The target was the ribonuclease P protein component from Phycisphaerae.

Target sequence: MLFSRKARLTSKDDFARMFSEGTRKKSGPLLVYRRENELDRARLGLSVPKRVGNAVVRNLIKRRCREAFRALQHDLPGLDIMVTVRFHSPLPMESYKKLIVDGISK

Starting nanobody (VHH), numbered sequentially along the chain: QVQLQESGGGLVQAGGSLRLSCVASGRISDFLDMVWFRQAPGKERKFVAAIIDDMPVYAESVKGRFTISRDNAKNTVHLQMNSLKPEDTAVYYCHSVDADNFGDYWGKGTQVTVSS

Computed backbone of the complex, before any changes:
Amino acid sequence: MLFSRKARLTSKDDFARMFSEGTRKKSGPLLVYRRENELDRARLGLSVPKRVGNAVVRNLIKRRCREAFRALQHDLPGLDIMVTVRFHSPLPMESYKKLIVDGISK
Amino acid sequence: QVQLQESGGGLVQAGGSLRLSCVASGRISDFLDMVWFRQAPGKERKFVAAIIDDMPVYAESVKGRFTISRDNAKNTVHLQMNSLKPEDTAVYYCHSVDADNFGDYWGKGTQVTVSS
């Protein structure tokens, strides 16, 4: 997997800044938060709660969302992006790509 | 439709504690994110605390003093506020996003007043 630690949004402080300064948009089964960061790269945080499915289902969703983000990453400015999901059947990677693009659009 | 009702506010002396509750009713789901905001008179509404996938997140000004928790059996989120300061005085709002109708839901707020 080419999803490096540098591309991960994992700090509680970064999530707190997301809630304080960022925006949120619903996009299908996704809630997509975004905030401009002071870095030269985009970062992704994922939350796939246990209620969405068993570990196999949740890991599949996480993998496909990470693959979707990797496909977008080099076209994005310095954005911190947080994605949480509600219950849904896992979608193809291209669907998550479109949903993330919709979620971060103004 | 989700309806949010806050309770537990009141007047308390500095150093004291209060426990706020937010009860969600209507169509309830496990992905319903619950976020606490507060608004002091004449100020903008500010983030206080949230639970994201069971991970609590806090604003720096309340870290170590406030604790957010969830009681899924009662569809309730609590905000335990300890070591209260006069600057914590505000109306506290519970906020959630209902993904089924894409609506942002806010409670009516509960007043917290901390006297010195």

All structures and binding outcomes below came from computational prediction, not measurement.

## Mutant 1: V57M and A99W

With V57M and A99W, the target was predicted to be held more weakly than by the starting design. In the binder, Val57 (CDR2) had packed against the target's helical residues Phe15 and Ala16, while Ala99 (CDR3) had grazed target Arg86. The mutant could not be placed reliably, so the effects of the two larger side chains remained unresolved.

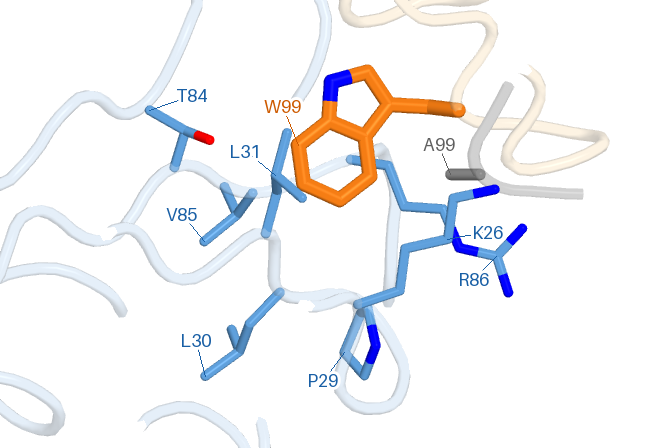
A99W near target Leu31, Val85 and Arg86, with the old side chain in gray, the new one in orange and target residues in blue. Throughout, dashed lines are the polar contacts of just the one model drawn; the description keeps to bonds found in a majority of the models.

## Mutant 2: F31T and D98V

In the presence of F31T and D98V, modelled binding appeared essentially unaffected. The binder shifted, and its Val98 (CDR3) packed against target Pro49, where the aspartate had made no stable contact. CDR1 position 31 lost its backbone hydrogen bond to target Arg51, and CDR3 lost a hydrogen bond to target Lys26 and a salt bridge to target Arg24. Gains and losses may have cancelled, and the starting design was kept.

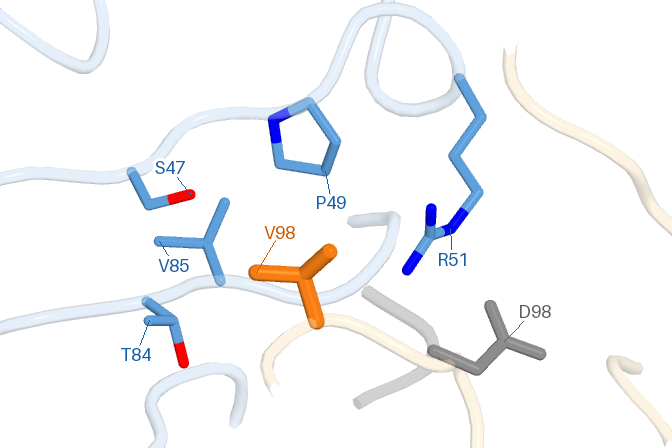
D98V near target Ser47, Pro49 and Arg51, with the earlier binder overlaid on the new pose.

## Mutant 3: I52Y and G103L

Predicted binding by the I52Y/G103L mutant surpassed that of the running best. Tyr52 in the binder's CDR2 kept the isoleucine's contacts with target Phe15 and Phe19 and also reached Ser47 and Met82 on the target's strands. Binder Leu32 gained packing against target Thr84, whereas Leu103 (CDR3) lost the glycine's marginal contact with target Lys26. The aromatic ring's wider coverage was the likelier benefit, although it was not tested alone. Both substitutions were carried forward.

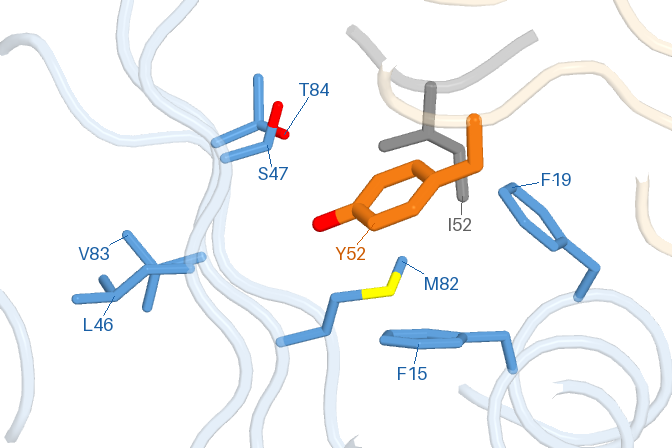
I52Y among target Phe15, Phe19, Ser47 and Met82.

## Mutant 4: L32T and F102R

L32T and F102R left the nanobody a far weaker binder in the prediction. Its Leu32 (CDR1) had rested on target Thr84, and its Phe102 (CDR3) on target Lys26, Pro29, Leu30, Leu31 and Arg86. No dependable complex emerged. Arginine plausibly suited this patch poorly, bringing positive charge to a partly hydrophobic surface flanked by basic residues.

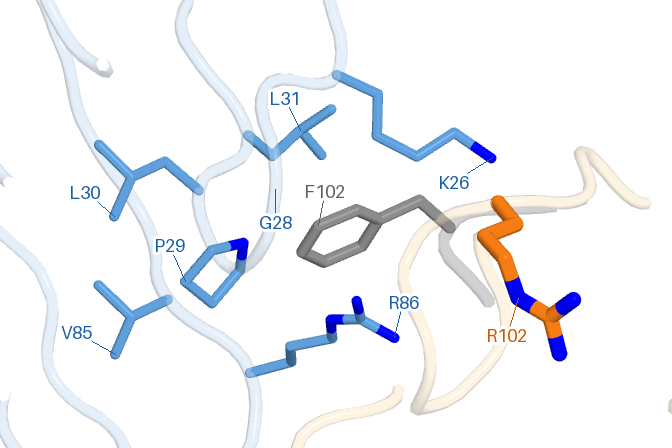
F102R overlaid on the earlier pose, near target Lys26, Leu31 and Arg86.

## Mutant 5: F102N

Given F102N alone, the nanobody was expected to bind the target far worse. The model no longer settled on a binding position, showing that this one substitution sufficed to disrupt the predicted complex. A small polar amide presumably could not replace the ring's broad contact with target residues 29–31 and the aliphatic stems of Lys26 and Arg86.

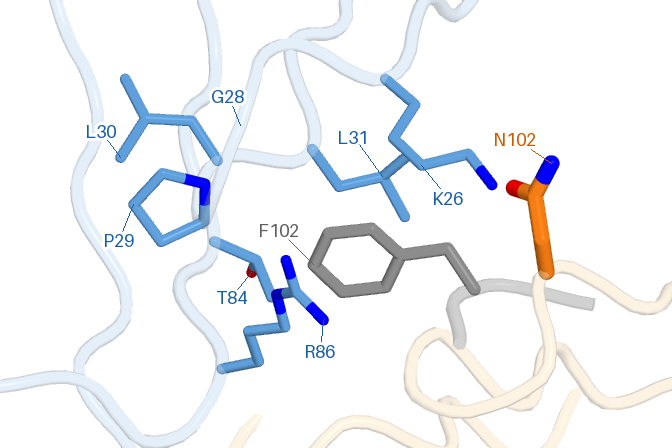
F102N overlaid on the earlier pose, near target Pro29, Leu30 and Leu31.

## Mutant 6: D100N and F102V

D100N with F102V greatly impaired predicted binding. Asp100 in the binder's CDR3 had formed a salt bridge with target Arg51 and a backbone hydrogen bond to target Arg86. Asparagine removed the charge, while valine offered much less hydrophobic surface than binder Phe102. The mutant's placement was uncertain, and either change could have contributed.

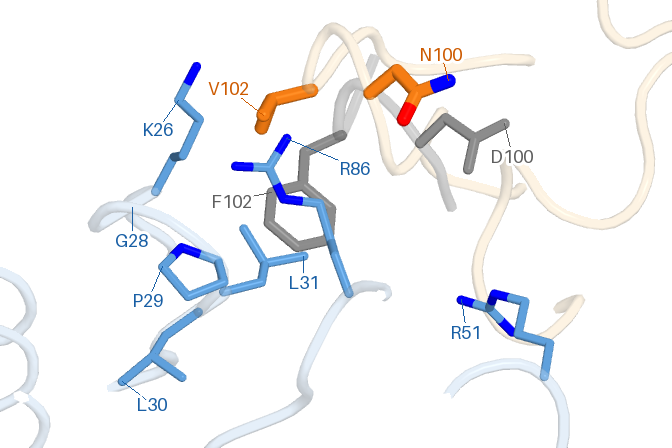
F102V and D100N near target Lys26, Leu31, Arg51 and Arg86.

## Mutant 7: Y52R and F102N

With Y52R and F102N, the computed hold on the target was weaker. The binder lost both the ring lying against target Phe15, Phe19, Ser47 and Met82 and the ring beside target Leu31, and no reliable complex was obtained. Since F102N had been damaging by itself, the result said little about arginine at position 52.

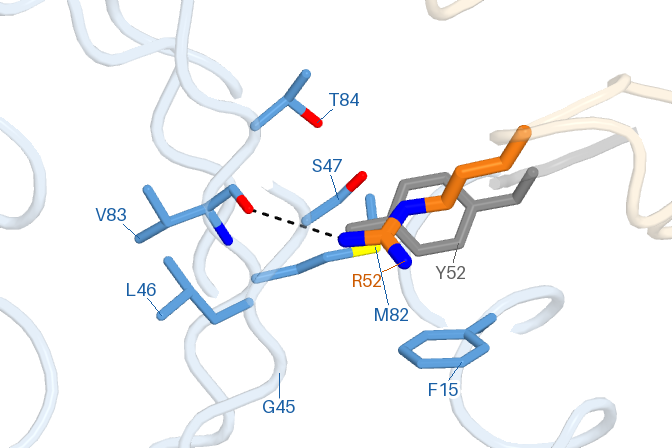
Y52R near target Phe15, Ser47 and Met82.

## Mutant 8: V35W, Y52Q, D53S and D104Q

In the presence of V35W, Y52Q, D53S and D104Q, predicted binding appeared diminished. Binder Trp35 (CDR1) packed against target Phe19 as the valine had, but Gln52 only skimmed the tyrosine's site and Ser53 (CDR2) lost contact with target Ser47. Binder Gln104 (CDR3) reduced a salt bridge with target Arg24 to a hydrogen bond. New contacts from binder Val57 and His95 apparently did not offset the reduced packing and lost charge pairing.

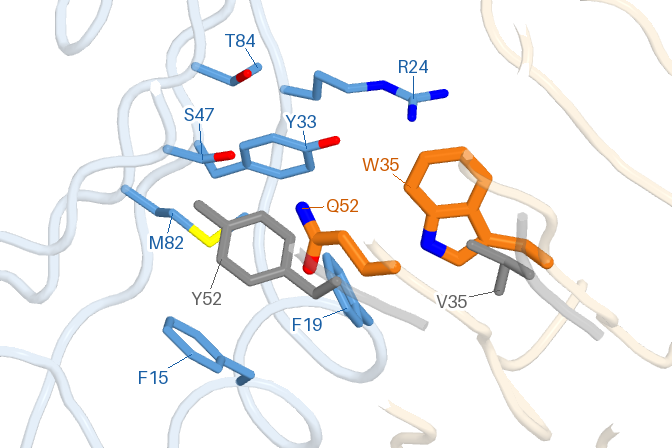
Y52Q and V35W near target Phe15, Phe19, Ser47 and Met82.

## Mutant 9: N101T and D104E

Modelled binding by the N101T/D104E mutant exceeded that of the running best. Binder Glu104 preserved the salt bridge to target Arg24 with a longer side chain. Thr101 (CDR3) gave up the asparagine's backbone hydrogen bond to target Lys26, and binder Val57 moved its packing from target Phe15 to Phe19. These contacts did not clearly explain the gain. Both substitutions were retained.

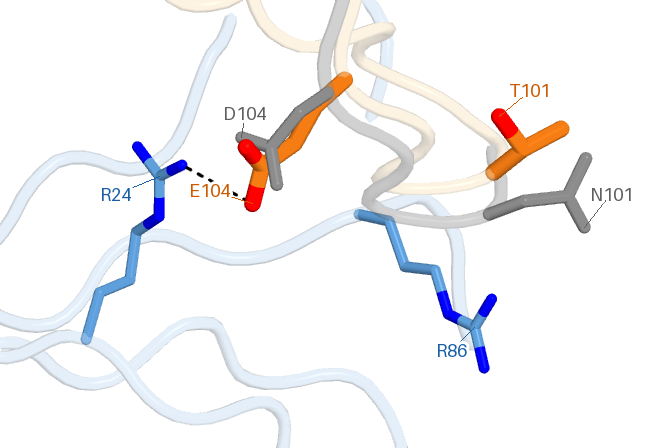
N101T and D104E near target Arg24 and Arg86.

## Mutant 10: A99V and F102L

A99V and F102L made the nanobody a much weaker predicted binder. Its residue 99 switched from packing on target Arg51 to Arg86. Binder Leu102 kept only target Lys26, losing the phenylalanine's contacts with Pro29, Leu30, Leu31, Val85 and Arg86. This suggested that hydrophobicity alone was insufficient and that the site favored a large, flat ring, although A99V may also have contributed.

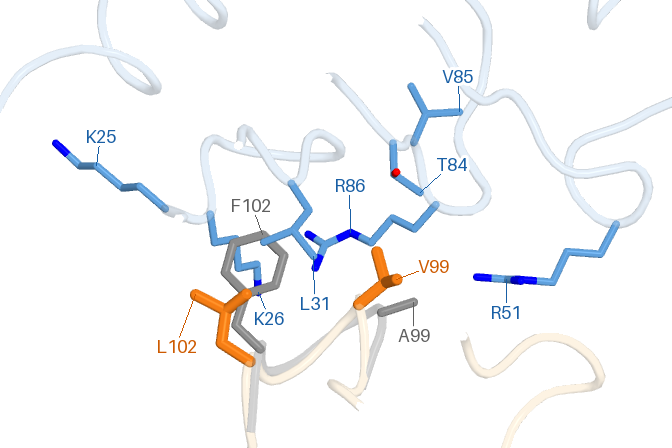
F102L and A99V near target Lys26, Leu31, Arg51 and Arg86, with the earlier binder overlaid on the new pose.

## Mutant 11: V57L

Given V57L, the nanobody was expected to bind the target better. Leucine kept the valine's packing against target Lys12, Ala16 and Phe19 and added Phe15, although binder Ala50 lost contact with Phe19. The slightly longer branched side chain seemed to fit this helix face more fully. Length alone may not have been the reason, as methionine had brought no benefit when paired with A99W. V57L joined the running best.

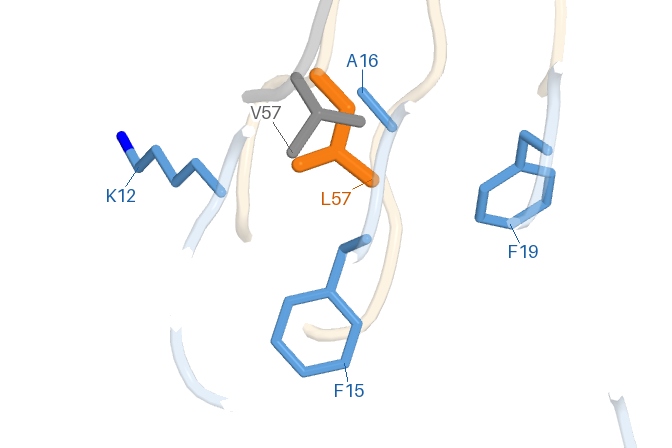
V57L beside target Lys12, Phe15, Ala16 and Phe19.

## Mutant 12: L57N and F102L

L57N with F102L severely impaired computed binding, and the binder found no consistent placement. Asparagine put a polar amide where leucine had covered the target's hydrophobic helix face, while F102L again removed the ring beside target Leu31. Both changes were plausible liabilities, but their shares could not be separated.

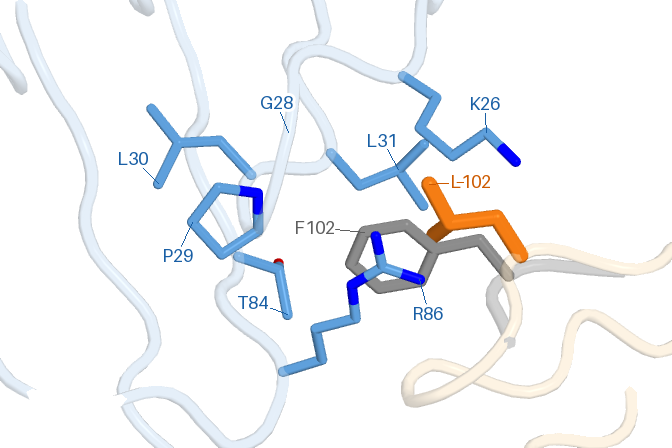
F102L overlaid on the earlier pose, near target Lys26, Pro29, Leu31 and Arg86.

## Mutant 13: S29V, L32A, D54G and P56N

With S29V, L32A, D54G and P56N, the target was predicted to be held more tightly. In CDR1, Val29 lost a faint contact with target Arg51, and Ala32 loosened its packing on target Thr84. In CDR2, position 54 remained out of contact and position 56 still only brushed target Lys12. The gains arose elsewhere: binder Asp30 packed on target Arg51, binder Asp33 on target Phe19, and binder Thr101 formed a backbone hydrogen bond to target Arg86. The loops may therefore have settled more favorably. All four substitutions were kept.

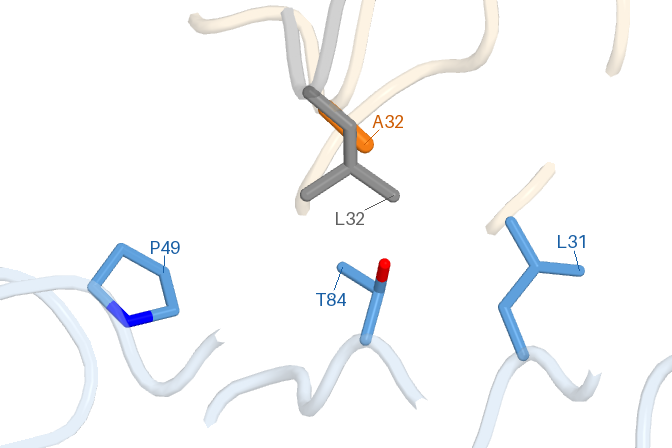
L32A near target Leu31, Pro49 and Thr84.

## Mutant 14: V35M and H95W

In the presence of V35M and H95W, modelled binding appeared reduced. Binder Met35 still packed against target Phe19, but Trp95 (CDR3) replaced the histidine's hydrogen bond to target Arg24 with packing. Binder Asp33 lost its contacts with target Phe19 and Arg24, and binder Tyr52 lost target Phe15. The added bulk may have displaced these neighbors, outweighing new packing of binder Phe102 on target Thr84 and Val85.

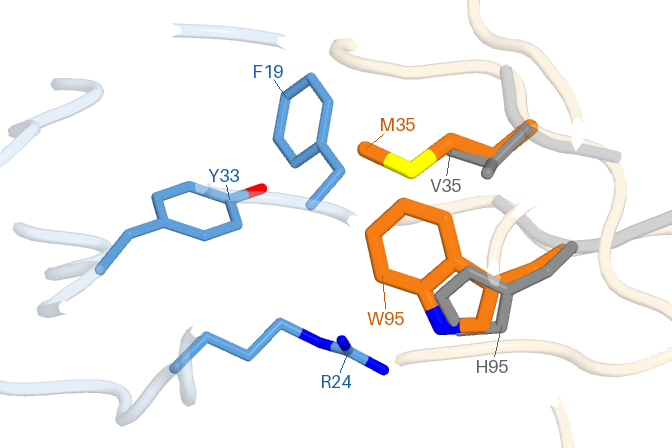
V35M and H95W near target Phe19, Arg24 and Tyr33.

## Mutant 15: I28V

Predicted binding by the I28V mutant resembled that of the running best. Neither side chain at this CDR1 position made lasting contact with the target, consistent with the neutral result. Isoleucine was kept.

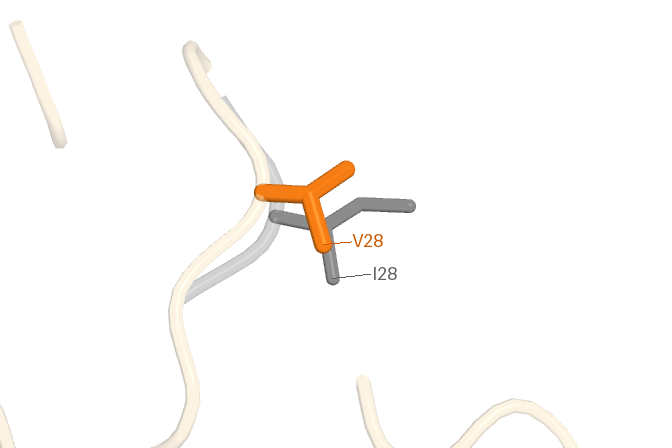
I28V, with no target residue close enough to be drawn.

## Mutant 16: D33S and L103D

D33S and L103D left the nanobody a stronger binder in the model. Its Ser33 (CDR1) still packed on target Phe19, but lost the aspartate's salt bridge to target Arg24 and hydrogen bond to target Tyr33. Binder Asp103 formed a salt bridge with target Lys26, which leucine had only grazed, and binder Phe102 extended onto target Thr84 and Val85. Moving the negative charge may have seated CDR3 better. Both substitutions were carried forward.

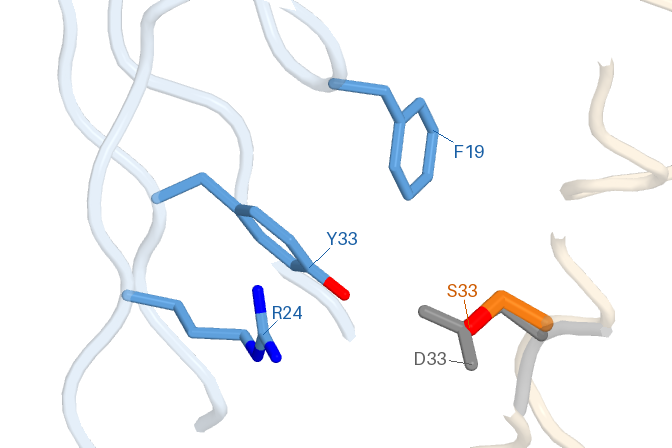
D33S near target Phe19, Arg24 and Tyr33.

## Mutant 17: S33W and D103E

Given S33W and D103E, the nanobody was expected to bind worse. Binder Trp33 reached beyond target Phe19 to Arg24, Leu31 and Tyr33. However, binder Glu103 did not maintain the salt bridge to target Lys26, and binder Phe102 withdrew from target Thr84 and Val85. Crowding by tryptophan or a poorly placed longer acid could have accounted for the decline.

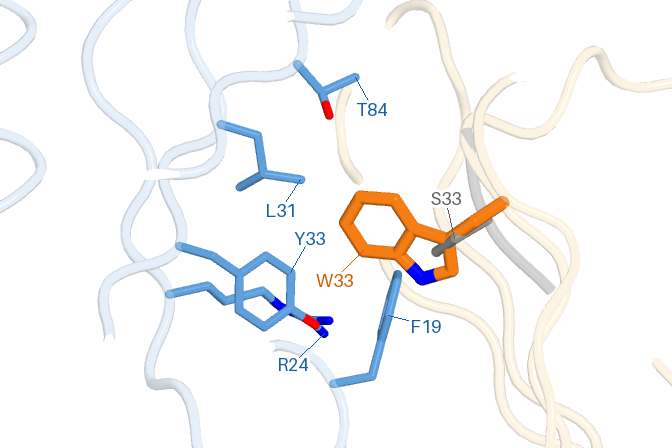
S33W among target Phe19, Arg24, Leu31 and Tyr33.

## Mutant 18: V97I

V97I made little difference to predicted binding. In the binder's CDR3, valine had lightly touched target Leu31 and Tyr33, whereas isoleucine packed against target Arg24 and Leu31. The extra carbon was accommodated without evident benefit and was not adopted.

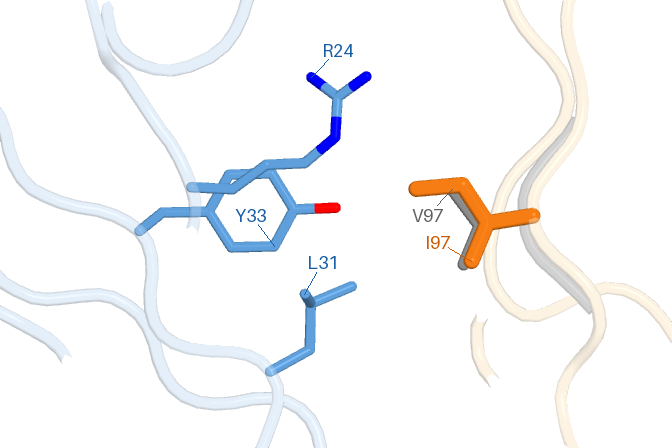
V97I near target Arg24, Leu31 and Tyr33.

## Mutant 19: D30E and Y58S

With D30E and Y58S, the target was predicted to be held about equally tightly. Binder Glu30 (CDR1) kept the packing against target Arg51 but lost the salt bridge, while Ser58 (CDR2), like the tyrosine, only brushed target Ala16. Neither that salt bridge nor the ring appeared essential, and the running best stood.

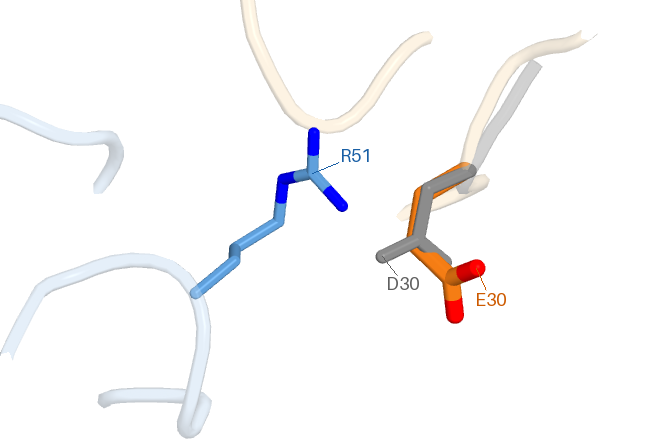
D30E beside target Arg51.

## Final design and target preferences

The best design overall was mutant 16, carrying S29V, L32A, D33S, I52Y, D54G, P56N, V57L, N101T, G103D and D104E. It was predicted to bind far better than the starting nanobody, with a confidently modelled interface.

Final sequence: QVQLQESGGGLVQAGGSLRLSCVASGRIVDFASMVWFRQAPGKERKFVAAIYDGMNLYAESVKGRFTISRDNAKNTVHLQMNSLKPEDTAVYYCHSVDADTFDEYWGKGTQVTVSS

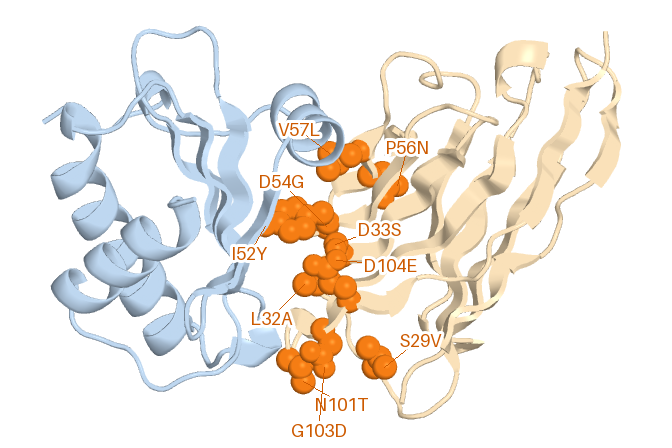
The whole final complex, with the target in pale blue, the binder in pale orange and side chains that differ from the start as orange spheres.

The predictions favored coverage of two hydrophobic patches. The target surface around Pro29, Leu30, Leu31 and Val85 was best served by phenylalanine at binder position 102, where every mutant with a replacement fared worse. The target helix bearing Phe15, Ala16 and Phe19 suited an aromatic tyrosine at binder position 52 and leucine at 57, supported by binder Val35, Phe47 and Met55.

Around these patches, the models favored acids facing the target's basic residues: binder Asp100 at target Arg51, Asp103 at target Lys26 and Glu104 at target Arg24, which also hydrogen-bonded to binder His95. Binder positions 28, 30, 58 and 97 tolerated the changes tried.

The predictions argued against removing the ring at binder position 102. With less certainty, because these changes came in combinations, they also disfavored non-aromatic polar residues at 52, asparagine at 57, neutralizing 100 or 104, lengthening the acid at 103, and adding bulk at 33, 35, 95 or 99.